# Fitting a nanobody to the helix and strand of an SRF-like protein

How can a few protein loops cover a surface where aromatic rings lie among charged side chains? Rings offer nonpolar packing, but burying a neighbouring charge or backbone group costs energy unless it finds a polar partner. This problem was posed by a helix and a strand of an SRF-like protein from Agaricomycotina, and the binder was a 124-residue nanobody. All structures and outcomes below were expected from a structure prediction model, not measured, and may not reflect real binding.

Target sequence: MGRRKIEIQPIQHDRNRSVTFLKRKNGLFKKAYELGVLCSADVAVIVFGHNHKLYEYCSTDINALLTRQREVCRACPVHCRLSLTQLIVQWRS

Starting nanobody: EVQLVESGGGLVRAGGSLRLSCAASLRTSDDDFISMGWFRQDPGKEREFVAAILLFGGGTSYPDSVKGRFTISKDNARNAVYLQMNNLKPEDTAVYYCAVSDSFTPNSRTYDYWGQGTQVTVSS

This is the structural model for those sequences.
């Protein structure tokens, strides 16, 4: 019997939370890679950690993929209206 | 802590080839890093992305400026990556840096540790 039940809720212990974050982040990026390769999909994943560190995965150029996302949103604003009305006002370059 | 050592730079005529190597001198494969890459820099300019490779697969990434001429490869047993540079042009002249990341993007801000660099000079 090698499986354990894990309850999905906030982890209170700082050290345990940090270890879990790194394991889950790496697992998430591995799944993103597999999805992209197996299914011929373009995949981007963006994660901000609790320490304000940016973690990114992208199967192609992330800027090109984000441009494609904006083009889809421009063509159908209803699907993206919350993003448009809640604009990230200050994006640093 | 990770130390990265580049080698293989030098002087070459346009049209020639070079092969860069980067070795990690400490074992870090169990730490947070999922990729290794190469950047290059002219004096007074920002670092330019050249190539990256995923350590848990075969995924690679290149900008259009080097695609088809440069090939990144890895040797996981040696904790090393290589950059084969073919059909070199004078504009490829730069200091080349190896780097590691817990991300996979061309964004240099996601790379945590950097080597000291190796000079590549392409004469016409």
């Amino acid at each position: 019997m090698g499986r354990r039940k894990i309850e999905i809720q906030p982890i209170q212990h700082d050290r345990n939370r940090s270890v879990t974050f790194l394991k889950r982040k790496n697992g998430l990026f591995k799944k993103a890679y597999e999805l992209g390769v197996l299914c011929s999909a373009d995949v981007a994943v963006i994660v901000f950690g609790h320490n304000h560190k940016l973690y990114e995965y992208c199967s192609t150029d992330i800027n090109a993929l984000l441009t494609r996302q904006r083009e889809v949103c421009r063509a159908c604003p209803v699907h993206c209206r919350l993003s448009l009305t809640q604009l990230i006002v200050q994006w640093r370059s | 802590e990770v130390q990265l050592v580049e080698s293989g730079g030098g002087l070459v005529r346009a049209g020639g080839s070079l092969r860069l190597s980067c070795a990690a001198s400490l074992r870090t494969s169990d730490d947070d890093f999922i990729s290794m890459g190469w950047f290059r820099q002219d004096p007074g300019k920002e670092r330019e992305f050249v190539a990256a490779i995923l350590l848990f697969g075969g995924g690679t990434s290149y900008p259009d400026s080097v695609k088809g001429r440069f090939t990144i490869s890895k040797d996981n047993a040696r904790n090393a990556v290589y950059l084969q540079m073919n059909n070199l042009k004078p504009e490829d002249t730069a200091v080349y840096y190896c780097a590691v990341s817990d991300s996979f993007t061309p964004n240099s801000r996601t790379y945590d540790y950097w080597g000291q660099g190796t000079q590549v000079t392409v004469s016409s």

Numbering runs sequentially along each chain and follows no antibody scheme. Replacements were always made in the binder, on the best design so far, called the template.

At the start, the binder's CDR1 and CDR2 loops faced the target helix, with binder Ile34 against target Phe29, and binder Leu54 and Phe56 against target Tyr33. CDR3 ran along the strand, where binder Phe104 made backbone hydrogen bonds to target Glu56 and Cys58. Binder Asp102 and Asp112 formed salt bridges with target Lys53.

## 1. Positions 54 and 102

Replacing Leu54 with Val and Asp102 with Phe left the ranking essentially unchanged, and the template was kept. Phe102 gave up the salt bridge to target Lys53 but retained the backbone hydrogen bond to Lys25 and the packing on Tyr55. The shorter Val54 still reached target Tyr33, though no longer Tyr57. Either that salt bridge mattered little, or new contacts along the helix offset its loss.

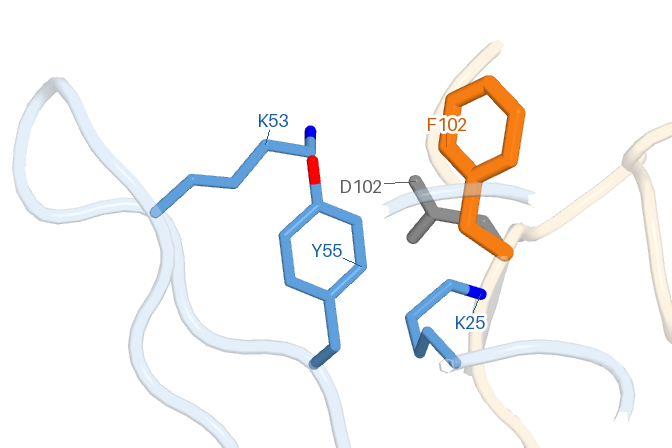
Asp102 to Phe, with the old side chain gray, the new one orange, and target Lys25, Lys53 and Tyr55 blue. Here and below, any dashes link polar atoms that lie close in one sampled model; the discussion ignores those that don't recur across predictions.

## 2. Positions 34, 54, 56 and 104

With Ile34 to Val, Leu54 to Asn, Phe56 to Leu and Phe104 to Leu, the design ranked far lower. No reliable placement on the target emerged. The original side chains had between them covered target Phe29, Lys30, Tyr33 and Tyr57. Each replacement was smaller or more polar, so the combined loss of nonpolar surface was a plausible cause.

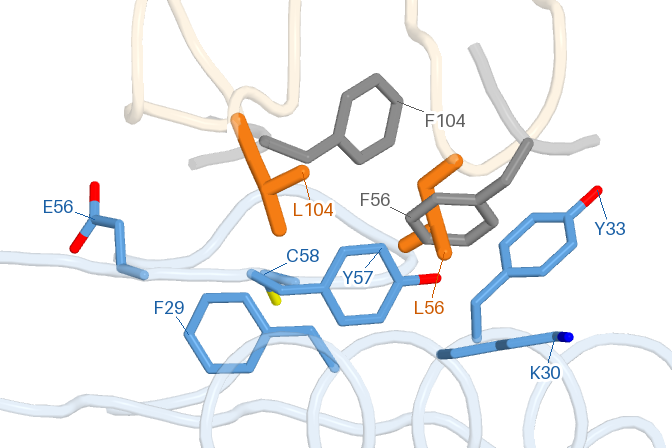
Phe104 to Leu and Phe56 to Leu, with target Phe29, Lys30, Tyr33, Glu56, Tyr57 and Cys58.

## 3. Positions 58 and 103

Gly58 to Leu and Ser103 to Asp together ranked below the template. The model could not position this binder with confidence. Gly58 had hydrogen-bonded through its backbone to target Tyr33, and Ser103 had bonded to the backbone of target Glu56. Aspartate may have been repelled by that glutamate, or leucine may have strained a loop suited to glycine.

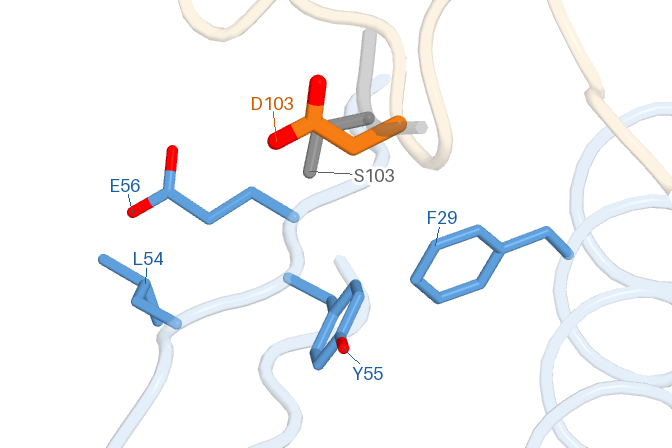
Ser103 to Asp, with target Phe29, Leu54, Tyr55 and Glu56.

## 4. Positions 56 and 104

The pair Phe56 to Ile and Phe104 to Leu was predicted to destabilize the complex greatly. Again the binding arrangement was uncertain. Phe56 had rested on target Lys30 and Tyr33, and Phe104 on target Tyr57. Branched aliphatic groups lack a ring's broad, flat face, so the result suggested that hydrophobicity alone could not replace both rings.

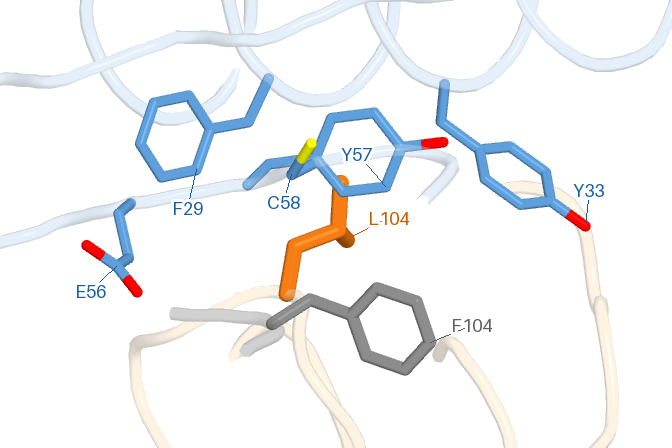
Phe104 to Leu, with target Phe29, Tyr33, Glu56, Tyr57 and Cys58.

## 5. Positions 105 and 110

Thr105 to Ser and Thr110 to Leu gave a design that ranked higher and became the template. Ser105 preserved the threonine's hydrogen bond and packing with target Glu56. Whereas Thr110 had only grazed the strand, Leu110 lay against target Leu54 and Glu56. This added nonpolar cover was the likelier source of the gain, although neither replacement was tested alone.

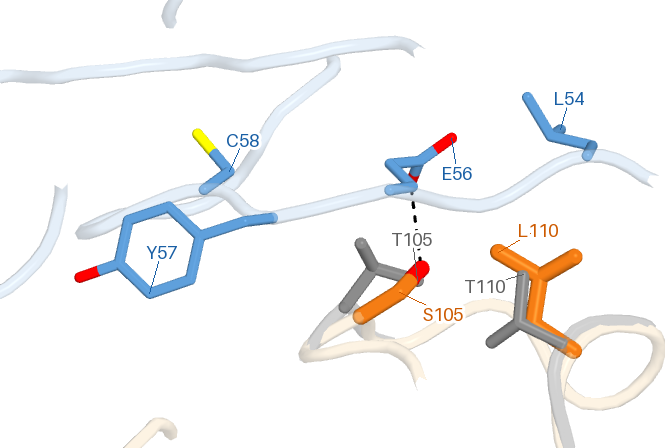
Thr105 to Ser and Thr110 to Leu, with target Leu54, Glu56, Tyr57 and Cys58.

## 6. Positions 32, 54, 104 and 105

A design combining Asp32 to Thr, Leu54 to Tyr, Phe104 to Leu and Ser105 to Gly ranked lower. Leu104 kept the backbone bonds to the strand and the packing on target Tyr57, so those contacts did not require a ring. However, Gly105 could not supply a hydroxyl to target Glu56, and Thr32 made no lasting contact. Tyr54 touched target Tyr33 but not Tyr57, while binder Phe56 came away from the helix, perhaps crowded by its larger neighbour.

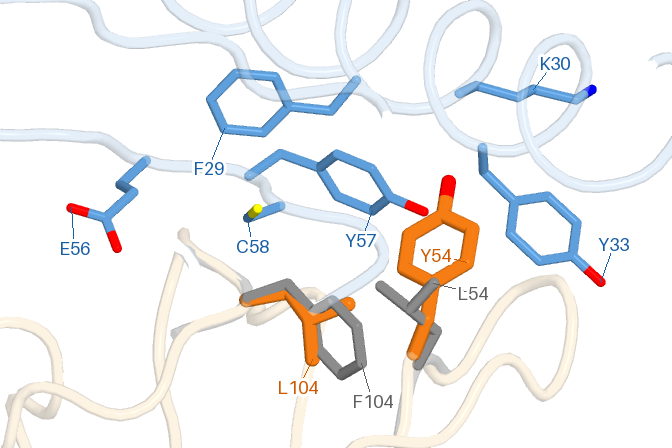
Phe104 to Leu and Leu54 to Tyr, with target Phe29, Lys30, Tyr33, Glu56, Tyr57 and Cys58.

## 7. Positions 57 and 110

Changing Gly57 to His and Leu110 to Ser was predicted to destabilize the complex. His57 reached much further than glycine, packing on target Lys30, Tyr33 and Glu34 and hydrogen-bonding to the last. Ser110 bonded to target Glu56 but surrendered the leucine's packing, and binder Gly58 lost its bond to target Tyr33. New hydrogen bonds on an exposed surface compete with water, and these apparently did not repay the losses.

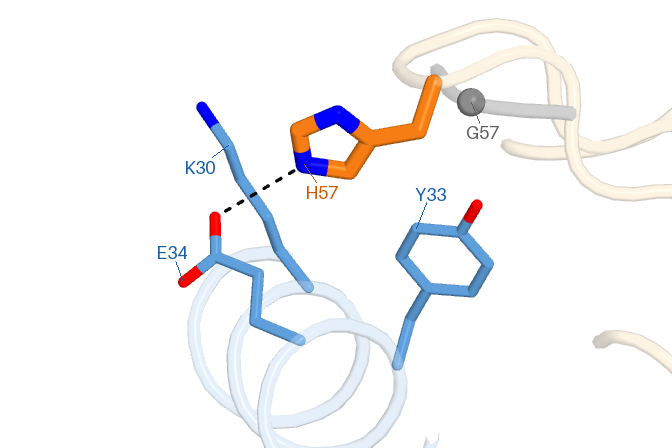
Gly57 to His, with target Lys30, Tyr33 and Glu34.

## 8. Positions 57 and 102

Gly57 to Ala with Asp102 to Met was predicted to stabilize the complex, and both were carried forward. The alanine methyl turned a glancing contact with target Tyr33 into packing, although binder Gly58 lost its hydrogen bond there. Met102 gave up the salt bridge to target Lys53 while keeping the backbone bond to Lys25 and the contact with Tyr55. Together with design 1, this suggested that position 102 needed no charge.

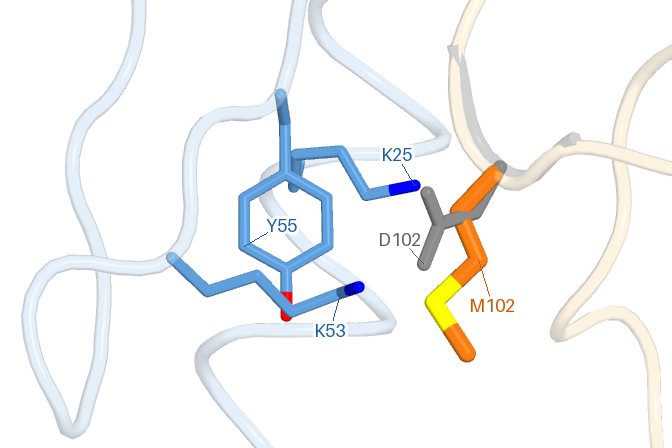
Asp102 to Met, with target Lys25, Lys53 and Tyr55.

## 9. Positions 56 and 107

Phe56 to Tyr and Asn107 to Ser lowered the ranking. Tyr56 hydrogen-bonded to the backbone of target Phe29 and Lys30 and still packed on Lys30, but it lost the phenylalanine's contact with Tyr33. Position 107 had no persistent target contact before or after. In this arrangement, ring packing seemed to have been traded for less useful polar bonds.

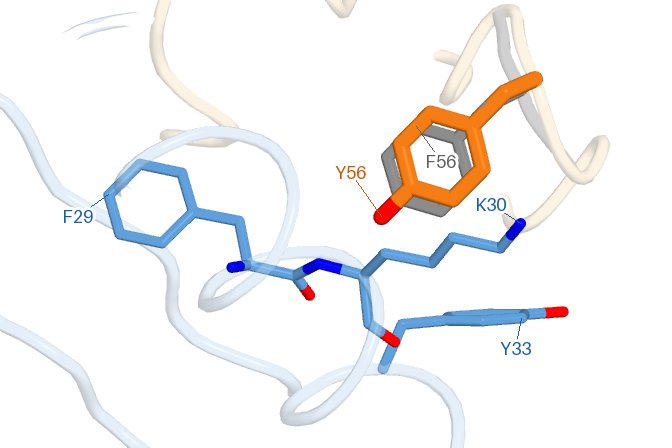
Phe56 to Tyr, with target Phe29, Lys30 and Tyr33.

## 10. Positions 102 to 105

Met102 to Gly, Ser103 to Leu, Phe104 to Gln and Ser105 to Asn produced a far lower ranking. No dependable model of the complex resulted. This CDR3 stretch had bonded to target Lys25, Glu56 and Cys58 and packed on Tyr55 and Tyr57. Removing its nonpolar side chains while putting leucine in place of a bonded hydroxyl probably spoiled its fit along the strand.

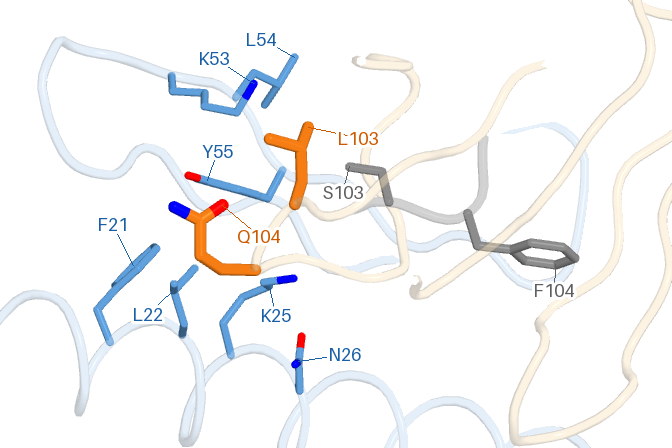
Ser103 to Leu and Phe104 to Gln, laid onto the template's pose, with target residues including Lys25, Asn26, Lys53, Leu54 and Tyr55.

## 11. Positions 28, 56, 106 and 107

Thr28 to Ile, Phe56 to Tyr, Pro106 to Ser and Asn107 to Ser raised the ranking, making this design the template. Here Tyr56 kept the packing on target Lys30 and Tyr33 and added a hydrogen bond to Glu34. Binder Phe33 came to rest on target Asn26, Phe29 and Lys30, as binder Ile34 left Phe29. Along the strand, binder Phe104 lost its bond to target Cys58, and binder Ser105 its bond to Glu56.

Positions 28, 106 and 107 made no steady contact with the target, yet only Ile28 and Ser106 distinguished this design from design 9. One or both presumably altered the loops so that the rings sat better.

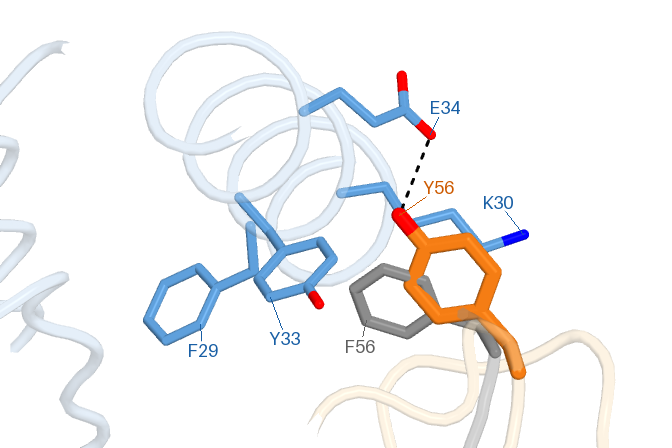
Phe56 to Tyr, with target Phe29, Lys30, Tyr33 and Glu34.

## 12. Positions 32 and 103

The design with Asp32 to Glu and Ser103 to Val ranked far below the template. Glu32, like the aspartate, merely brushed target Asn26 and Lys30. Val103 packed on target Phe29, Tyr55 and Glu56, but lacked the hydroxyl that had bonded to the Glu56 backbone, and binder Phe104 lost its backbone bond there too. Disrupted pairing with the strand was the probable cost.

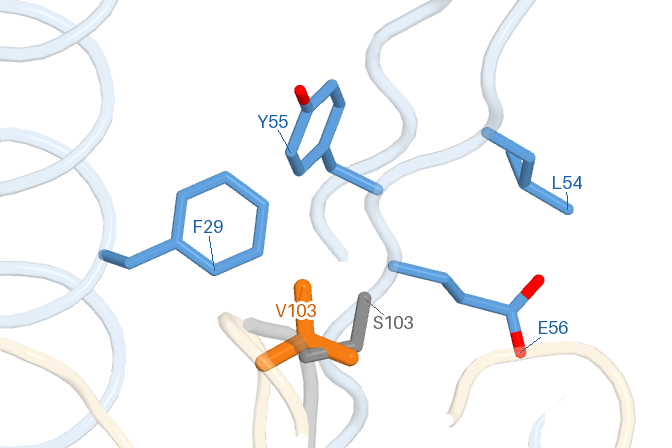
Ser103 to Val, with target Phe29, Leu54, Tyr55 and Glu56.

## 13. Positions 33 and 56

Replacing both Phe33 and Tyr56 with Ile was predicted to destabilize the complex severely. The binder shifted, and Ile33 kept none of the ring's contacts with target Asn26, Phe29, Lys30 and Tyr57. Ile56 held target Lys30 but lost Tyr33 and Glu34. Some earlier contacts returned, including binder Ile34 on target Phe29, but apparently could not substitute for the rings.

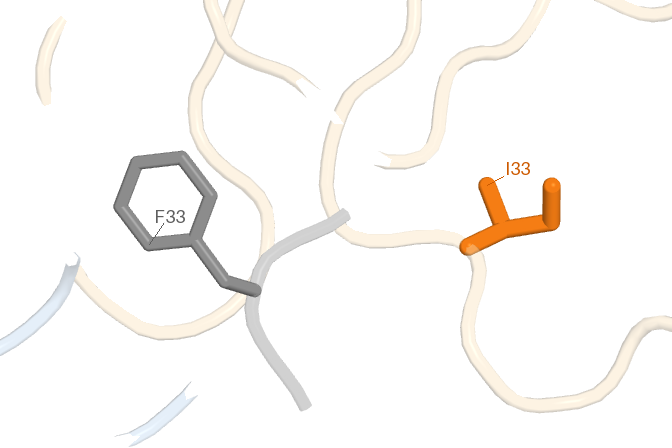
Phe33 to Ile, with the old binder laid onto the new pose and no target residue near enough to draw.

## 14. Positions 59 and 110

Gly59 to Tyr and Leu110 to Phe ranked lower. Tyr59 packed on target Tyr33, which glycine had scarcely reached, and Phe110 added target Tyr55 to its contacts with Leu54 and Glu56. Since packing only increased, the contacts did not explain the result.

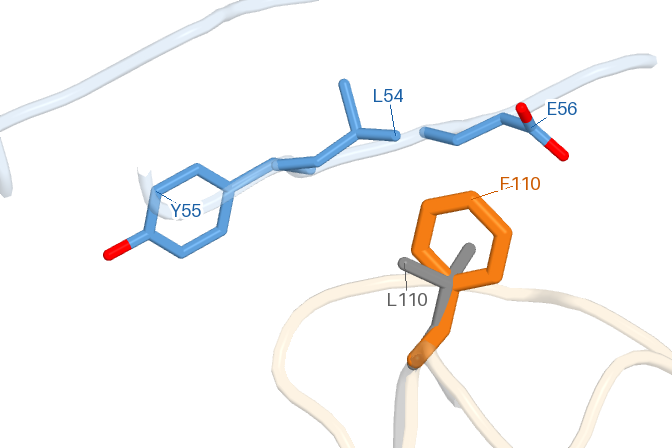
Leu110 to Phe, with target Leu54, Tyr55 and Glu56.

## 15. Positions 32, 33, 56 and 59

Asp32 to Gln, Phe33 to Leu, Tyr56 to Val and Gly59 to Met brought a large fall in rank. The binder's location became uncertain. Positions 32 and 59 had been peripheral, whereas Phe33 and Tyr56 had covered the helix from target Asn26 to Glu34. As in design 13, exchanging these rings for aliphatic groups was the likeliest cause.

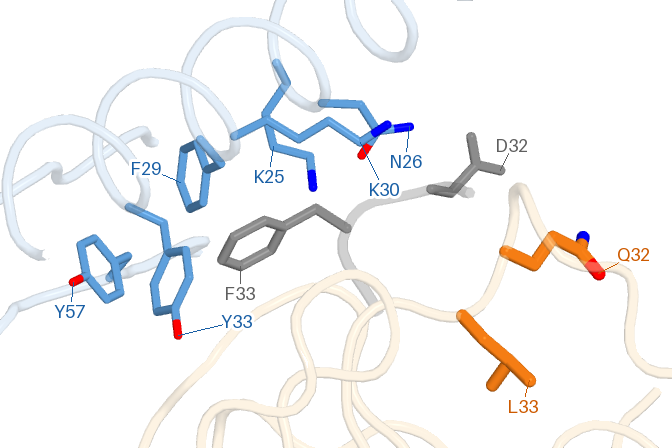
Phe33 to Leu and Asp32 to Gln, laid onto the template's pose, with target Lys25, Asn26, Phe29, Lys30, Tyr33 and Tyr57.

## 16. Positions 32, 33, 54 and 104

Together, Asp32 to Val, Phe33 to Met, Leu54 to Arg and Phe104 to Val ranked far lower. The prediction offered no trustworthy contacts to compare. In the template, Phe33, Leu54 and Phe104 had enclosed the patch formed by target Phe29, Tyr33 and Tyr57. Removing rings and introducing a charge plausibly broke up this cluster.

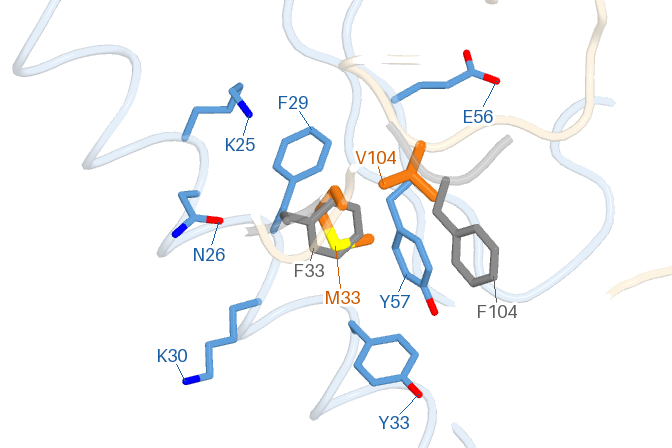
Phe33 to Met and Phe104 to Val, with target residues including Asn26, Phe29, Lys30, Tyr33, Glu56 and Tyr57.

## 17. Positions 56 and 103

Tyr56 to Met with Ser103 to His was predicted to destabilize the complex strongly, so the template stood. Met56 lost the tyrosine's hold on target Lys30, Tyr33 and Glu34. His103 still bonded to the backbone of target Glu56, but its packing moved to Tyr55, and binder Asp112 lost its salt bridge to target Lys53. The missing ring, the bulk at position 103, or both may have been responsible.

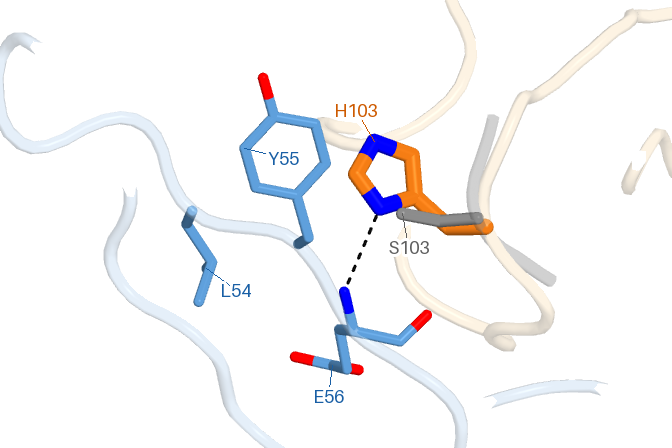
Ser103 to His, with target Leu54, Tyr55 and Glu56.

## What this target asks of a binder

Design 11 was the best overall and ranked far above the start, although its predicted interface was only moderately confident. It carried Ile28, Tyr56, Ala57, Met102, Ser105, Ser106, Asn107 to Ser, and Leu110.

Final nanobody: EVQLVESGGGLVRAGGSLRLSCAASLRISDDDFISMGWFRQDPGKEREFVAAILLYAGGTSYPDSVKGRFTISKDNARNAVYLQMNNLKPEDTAVYYCAVSMSFSSSSRLYDYWGQGTQVTVSS

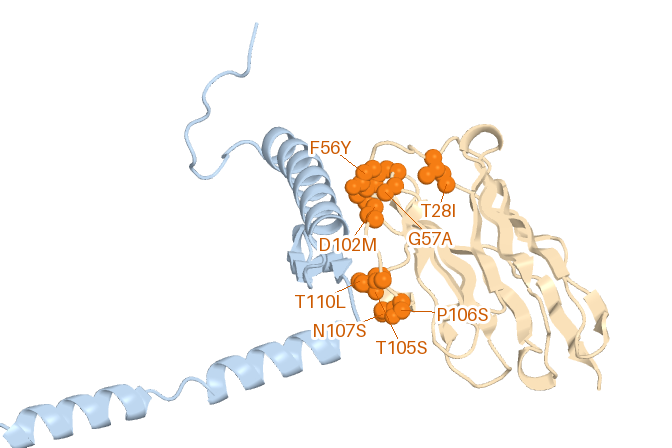
The final complex, with the target pale blue, the binder pale orange, and side chains that differ from the start as orange spheres.

On the helix, the predictions favored aromatic rings at binder positions 33 and 56, covering target Phe29, Lys30 and Tyr33. Tyrosine at 56 also reached target Glu34, but only with Ile28 and Ser106 present. Binder Leu54, Ala57 and Phe104 completed the nonpolar cover of target Tyr33, with Phe104 also lying on Tyr57.

On the strand, the predictions favored a small hydroxyl side chain at binder position 103 and backbone pairing from 104, both directed at target Glu56. Binder Met102 suited target Tyr55, and binder Leu110 suited target Leu54. Binder Asp31 and Asp112, never replaced, formed salt bridges with target Lys30 and Lys53, respectively.

Because replacements always came in groups, these preferences remained inferences. The predictions argued against exchanging the interface rings for aliphatic groups, putting larger or charged residues at position 103, and adding bulk or hydrogen bonds merely to make more contacts.